The target was a Fis family transcriptional regulator from Alteromonadales.

Target sequence: MKMSKICQRLNVKLLAVLAQINEDAKQYDGFTHISHTVQFDCFPSSLLVQCHFSESQQHKVAQDSHVEAKLQKQLHKLLSKKGIVLKNPKTNLNLTGPSEEQIIASPLDNYTQAT

Starting minibinder sequence: SFLAQLRAIAAHRRAIRLNARNKLEKIRRSGSNDPAAIREVLRDERDGLRANRRQLRRFLRKVAQ

Co-folded model of the target and the binder:
């Protein structure tokens, strides 16, 4: 039982959850897509999810409408259904505006890995 | 793949820094400027960066074998 197989199984569960979060987030005006990073040595606390919005004004609106908190709770709920419990869900997901697109340009996209 | 794993470790470091910046900006915009909230964000960033460095070191040792 090697660490890489355990990480592969966790990654399958994670990608399924993130696909659903991506679908759930489509209801919010300005949402475009999610991206994420993770280090399985420190999983699940290392999971960082960015929900990308197309305009800076929409990022501000999300602060006022509790969109971030709703997505954090949904992430926590869906991961819990897969047996993955976040200690503090607010640390694992944030909303990202256009000026923070550096994460989008990452050469590795864990939930849609094709490399 | 060696390159893909190295890129993932680097991307995670960048995500840790970006996440902390976003949270500090959110605190600033709220007007609260709660020192305990700020310290928590900085502590989480520091802890994440330390774990990321440990993973990089561990990865490089494994590749050198």
């Amino acid at each position: 039982m090697k660490m890489s197989k355990i990480c592969q199984r966790l990654n399958v569960k994670l990608l399924a959850v993130l696909a659903q979060i991506n679908e759930d987030a489509k209801q919010y005006d300005g949402f475009t897509h999610i991206s994420h990073t993770v280090q399985f040595d420190c999983f699940p606390s290392s999971l960082l999810v960015q929900c990308h919005f197309s305009e800076s004004q929409q990022h501000k609106v999300a602060q006022d409408s509790h969109v971030e908190a709703k997505l954090q709770k949904q992430l926590h709920k869906l991961l819990s259904k897969k047996g993955i419990v976040l200690k503090n869900p607010k640390t694992n997901l944030n909303l990202t505006g256009p000026s923070e697109e550096q994460i989008i340009a990452s050469p590795l996209d864990n939930y849609t890995q094709a490399t | 793949s060696f390159l893909a794993q190295l890129r993932a470790i680097a991307a995670h470091r960048r995500a840790i820094r970006l996440n902390a910046r976003n949270k500090l900006e959110k605190i600033r915009r709220s007007g609260s400027n709660d020192p305990a909230a700020i310290r928590e964000v900085l502590r989480d960033e520091r802890d994440g960066l330390r774990a990321n460095r440990r993973q990089l070191r561990r990865f490089l040792r494994k590749v050198a074998q």

All structures and binding effects described here were predicted by computation, and none was measured.

The first mutant carried R14->S in the binder's first helix, where arginine only grazed target I103. The mutation was predicted to be neutral, so the starting design remained the baseline. Serine grazed the same residue, suggesting that the long side chain had added little.

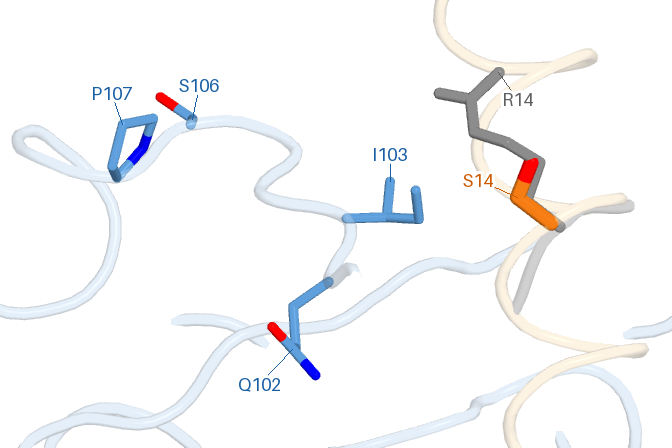
R14->S near target Q102 and I103, with the old side chain gray, the new one orange and target residues blue. In every panel, a dashed line is a polar contact in that particular model; a bond that most other predictions lack is treated as absent in the text.

In the binder's second helix, N52->Y replaced an asparagine that hydrogen-bonded to target Q39. The modelled interaction got far weaker. The mutant could not be placed reliably on the target, so a lack of room for the ring was only a possible explanation.

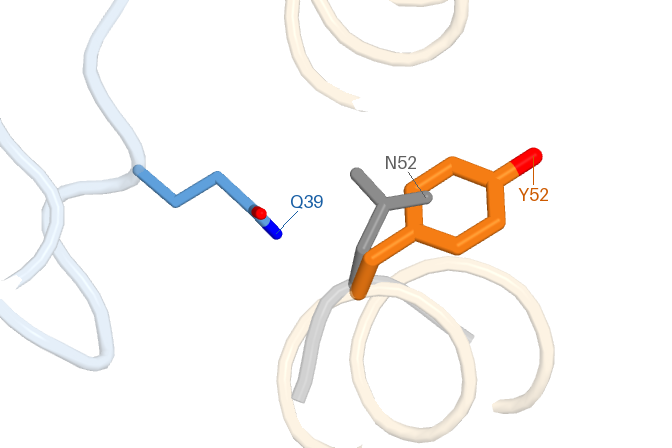
N52->Y laid onto the baseline's pose, beside target Q39.

One turn along, Q55->T changed a glutamine that lay against target Q39 and hydrogen-bonded to it. This mutant was predicted to bind better and became the baseline. Threonine instead touched and hydrogen-bonded to target D41. Binder H12 and N52 lost their bonds to Q39, while binder N22 gained one to the backbone of target L95. The short hydroxyl side chain may have suited the aspartate, though the wider rearrangement could also have contributed.

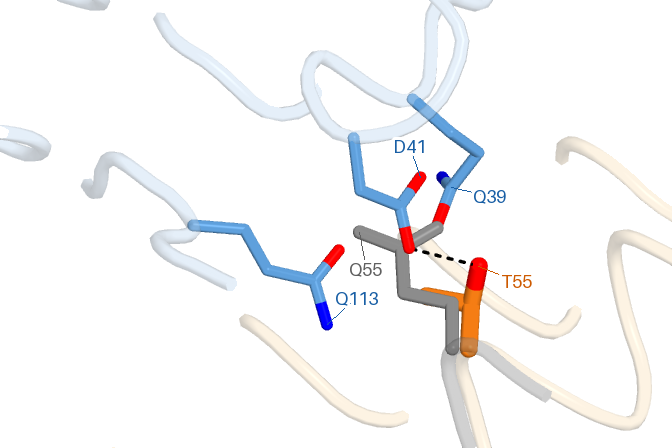
Q55->T with target Q39 and D41.

R14->N returned to the first-helix arginine, which now rested against target Q102. The mutation was predicted to be deleterious. Asparagine contacted target I103, and binder L18 reached target I104. These contacts did not explain the decline, particularly since serine had been tolerated earlier.

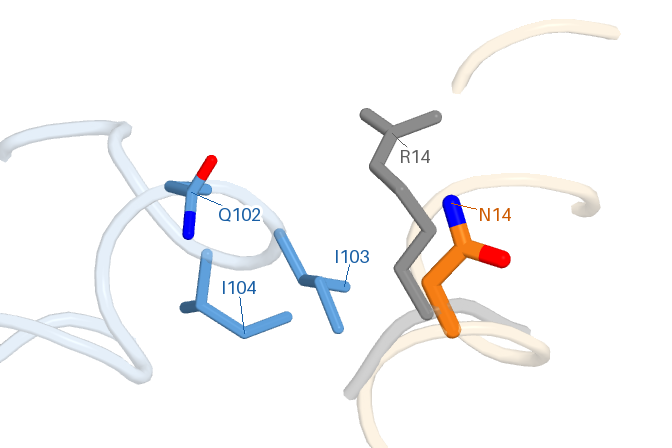
R14->N with target Q102, I103 and I104.

Further along the first helix, K23->R exchanged a lysine that hydrogen-bonded to the backbone of target K90. The modelled interaction got stronger, and the mutation was kept. Arginine lay against target T91 in a shifted pose, where binder N19 met target L48 and binder R29 lost its bond to target Q63. The broad, flat guanidinium group perhaps fitted this loop better while preserving the charge.

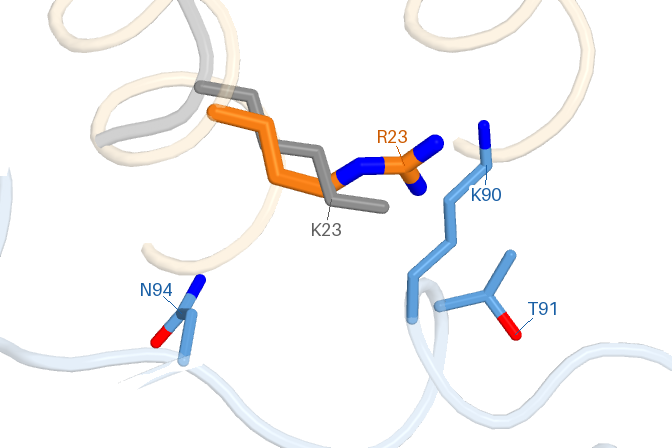
K23->R with target K90, T91 and N94.

E40->D shortened a second-helix glutamate that only brushed target N88. Predicted binding was essentially unchanged, and the baseline stood. Aspartate made no lasting contact, consistent with a position outside the main interface.

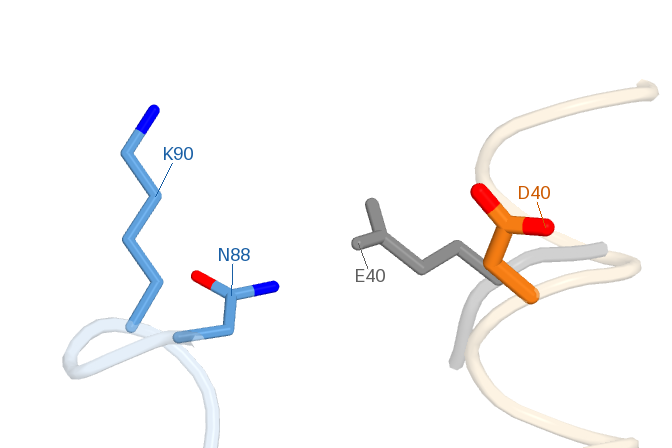
E40->D with target N88 and K90.

A11->K put a long, charged side chain on the first helix, where alanine had marginal contact with target T37. It was predicted to be neutral and was not kept. Lysine settled against T37, but binder N22 lost a hydrogen bond to target T96, possibly cancelling the gain.

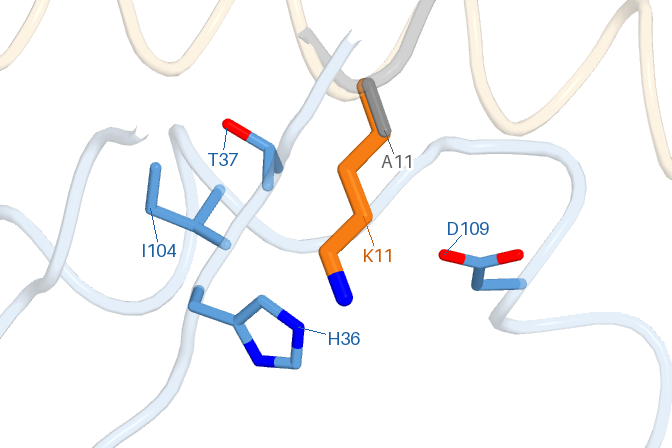
A11->K with target H36 and T37.

A turn earlier, A8->Q replaced an alanine that skimmed target Q39. The modelled interaction stayed about the same, so alanine remained. Glutamine hydrogen-bonded to the backbone of target V38, but such a bond may only repay the cost of shedding water and immobilizing a flexible side chain.

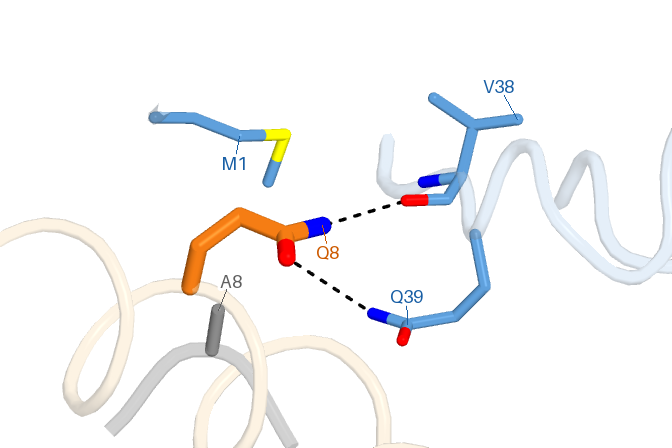
A8->Q with target V38 and Q39.

R29->M removed a charge near the end of the first helix. Arginine had formed a salt bridge with target D64 and had touched target K60, bonding to its backbone while close to its like charge. The mutant was predicted to bind about as well as the baseline and was set aside. Methionine made no stable contact, so attraction and repulsion may have disappeared together.

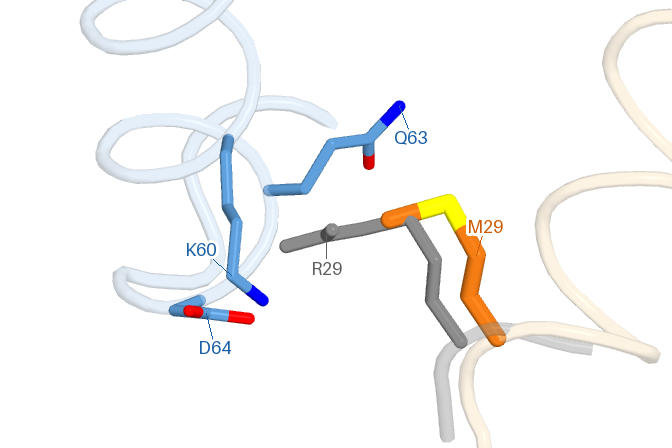
R29->M with target K60, Q63 and D64.

R29->W placed a large ring where that arginine had met target K60 and D64. This too was predicted to be neutral, leaving the baseline intact. Tryptophan scarcely reached K60. With three very different side chains performing alike, the position appeared to matter little.

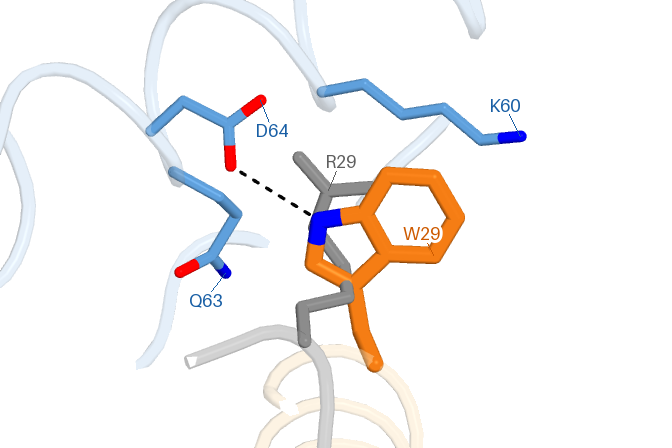
R29->W with target K60, Q63 and D64.

In the middle of the first helix, I16->V trimmed an isoleucine that rested on target L48. Modelled binding hardly moved, and isoleucine stayed. Valine preserved the hydrophobic contact, which was probably sufficient. Elsewhere, binder R29 bonded to target Q63 and binder T55 touched target Q39.

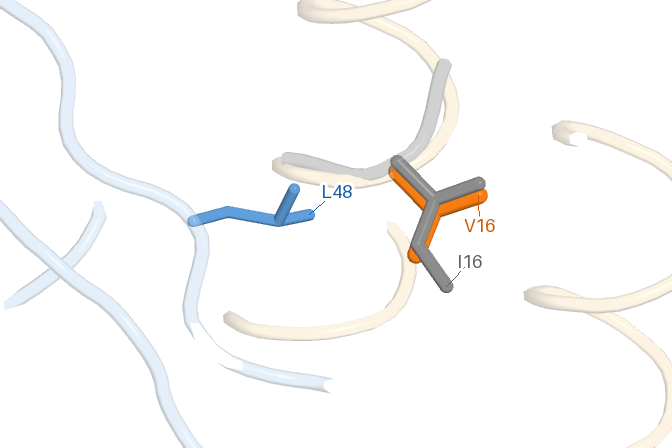
I16->V with target L48.

G48->R added a side chain to the binder's second helix, where glycine had no consistent target contact. The mutation was predicted to be beneficial and joined the baseline. Arginine hydrogen-bonded to target T91 and the backbone of target S45. The pose shifted, bringing binder Q5 against target M1 and separating the like charges of binder R29 and target K60. Bridging two target loops with a long hydrogen-bond donor plausibly helped, as might replacing a glycine within a helix.

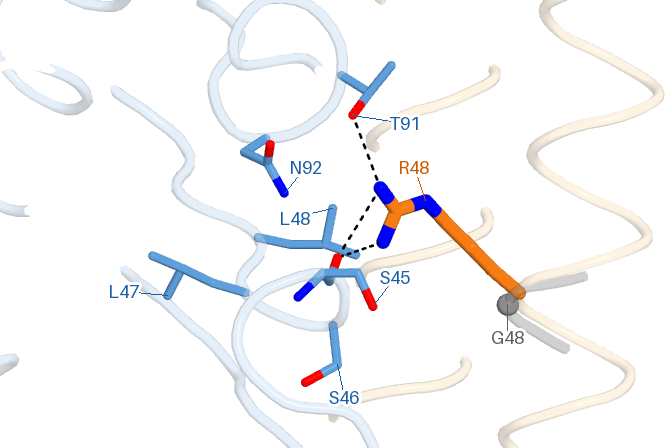
G48->R with target S45, L48 and T91.

R48->Y then substituted tyrosine for the binder arginine linking target S45 and T91. The modelled interaction got weaker, so arginine was retained. Tyrosine kept both hydrogen bonds and also touched target L48. However, binder L18 and N22 lost their packing against target Q50 and T96, respectively, and binder E25 approached the like charge of target E100. The rigid ring may have satisfied its own partners at the expense of the first helix.

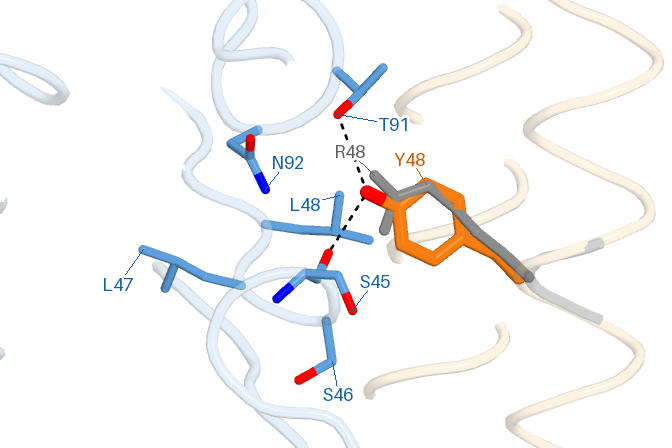
R48->Y with target S45, L48 and T91.

On the first helix, N19->F replaced an asparagine that contacted target L48 and hydrogen-bonded to the backbone of target T91. This mutant was predicted to bind worse. Phenylalanine spread across target L48, V49, Q50, L93 and N94 but could not form the hydrogen bond. The pose shifted, and although binder H12 and R48 gained contacts, binder Q5, A15 and I16 lost theirs with target M1, T37 and L48. Those losses apparently outweighed the new packing.

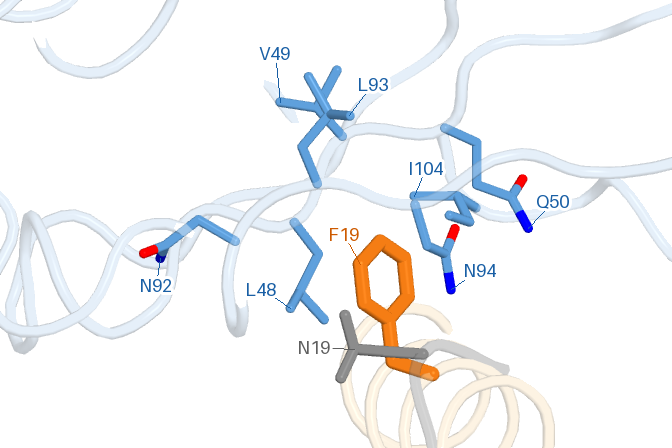
N19->F with target L48, V49, Q50, L93 and N94.

R21->N altered a first-helix arginine in faint contact with target I103. Predicted binding held level, and the mutation was not adopted. Asparagine just brushed target E100, suggesting a peripheral position. Binder Q5 and N22 lost packing against target M1 and T96 without evident cost.

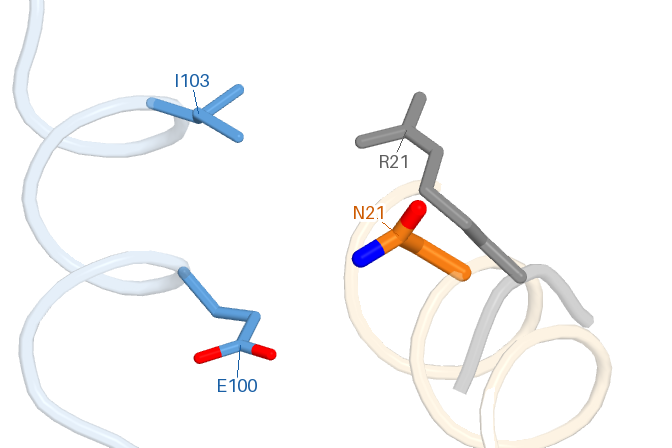
R21->N with target E100 and I103.

R21->K preserved the charge of the same arginine beside target I103. It was likewise predicted to be neutral and was left out. Lysine grazed target E100, and binder L18 parted from target Q50. Charge seemed unimportant here, since lysine and asparagine fared alike.

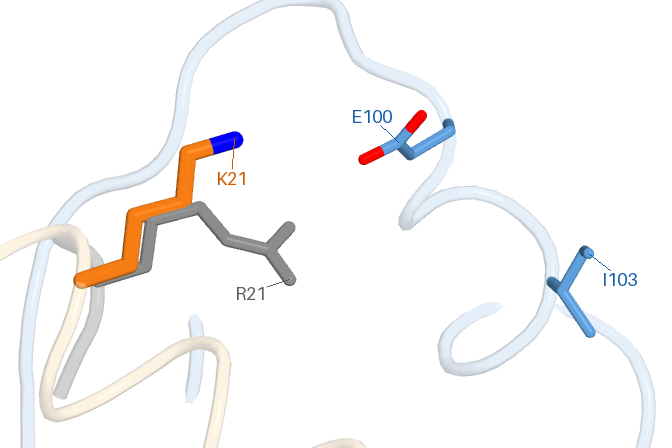
R21->K with target E100 and I103.

N19->I introduced a branched hydrophobic residue where asparagine touched target L48 and bonded to the target backbone at T91. The modelled interaction weakened. Isoleucine contacted target L48, Q50 and N94, while binder A15, I16 and L18 lost contacts with target T37, L48 and Q50. Both hydrophobic replacements had sacrificed the hydrogen bond and their neighbours' packing, suggesting that the compact, polar asparagine helped seat the helix.

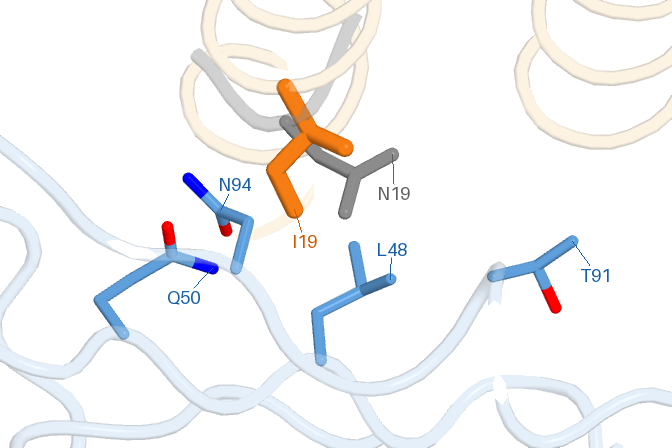
N19->I with target L48, Q50, T91 and N94.

Near the binder's N-terminus, Q5->F replaced a glutamine lying against target M1. The mutant was predicted to bind no better or worse, and glutamine stayed. Phenylalanine found no stable partner, implying that the M1 contact was dispensable. Binder N52 and T55 gained contacts with target Q39, while binder N22 lost its packing against target T96.

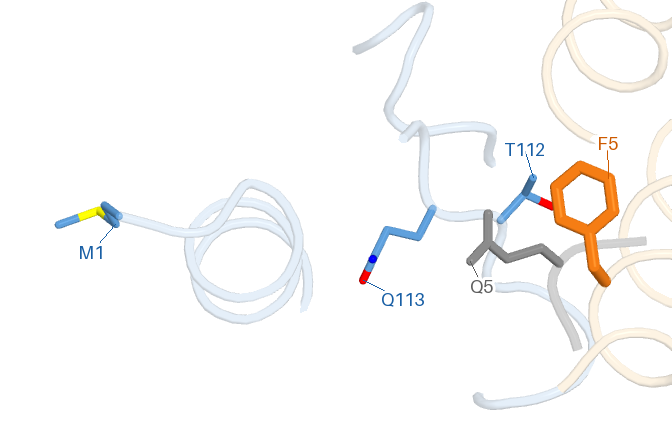
Q5->F with target M1, T112 and Q113.

H12->F swapped one ring for another on the first helix, where histidine hydrogen-bonded to target T37 and nestled among target T37, Q39, S46 and L48. The mutation was predicted to be strongly deleterious. Phenylalanine touched only T37 and Q39, with no hydrogen bond. In the shifted pose, binder N52 bonded to target Q39 and binder Q5 left target M1. This largely polar site probably favored histidine's smaller ring and its hydrogen-bonding nitrogens.

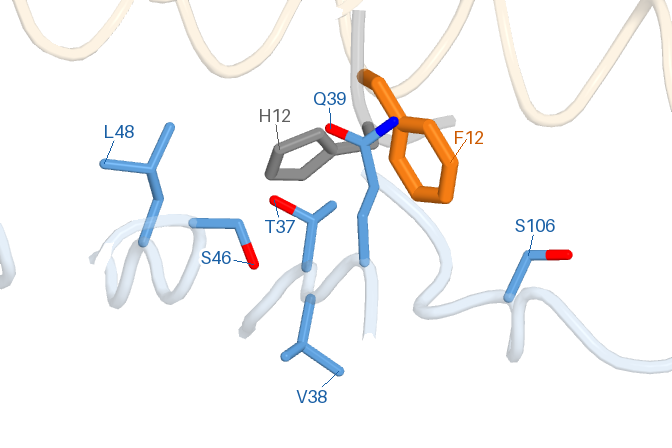
H12->F with target T37, Q39, S46 and L48.

The best design overall combined Q55->T, K23->R and G48->R. It was predicted to bind far better than the starting design, with a confidently modelled interface.

Final sequence: SFLAQLRAIAAHRRAIRLNARNRLEKIRRSGSNDPAAIREVLRDERDRLRANRRTLRRFLRKVAQ

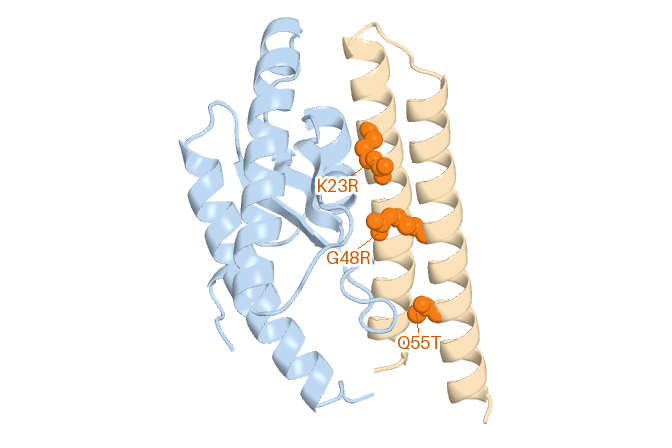
The final complex, with the target pale blue, the binder pale orange and side chains that differ from the start as orange spheres.

For this target, the predictions favored a first helix lying along the target's strands. Binder position 12 called for a polar ring, histidine, to bond with target T37, and position 19 for a compact amide to reach the target backbone at T91. Binder A15 and I16 supplied modest hydrophobic packing against target T37 and L48, with valine tolerated at 16. Arginine was preferred to lysine at 23, against target T91. On the binder's second helix, the predictions favored arginine at 48 to link target S45 and T91, and threonine at 55 to engage target D41. Binder N22 bonded to target T96, and binder K26 and R58 formed salt bridges with target E68 and D41, though these positions were never varied.

The predictions argued against phenylalanine at binder position 12 and tyrosine at 52 above all, and also against bulky hydrophobic residues at 19, tyrosine at 48 and asparagine at 14. The mutations tried at 5, 8, 11, 21, 29 and 40 made little difference. In the models, extra packing by one side chain was a poor trade when other parts of the binder lost their fit.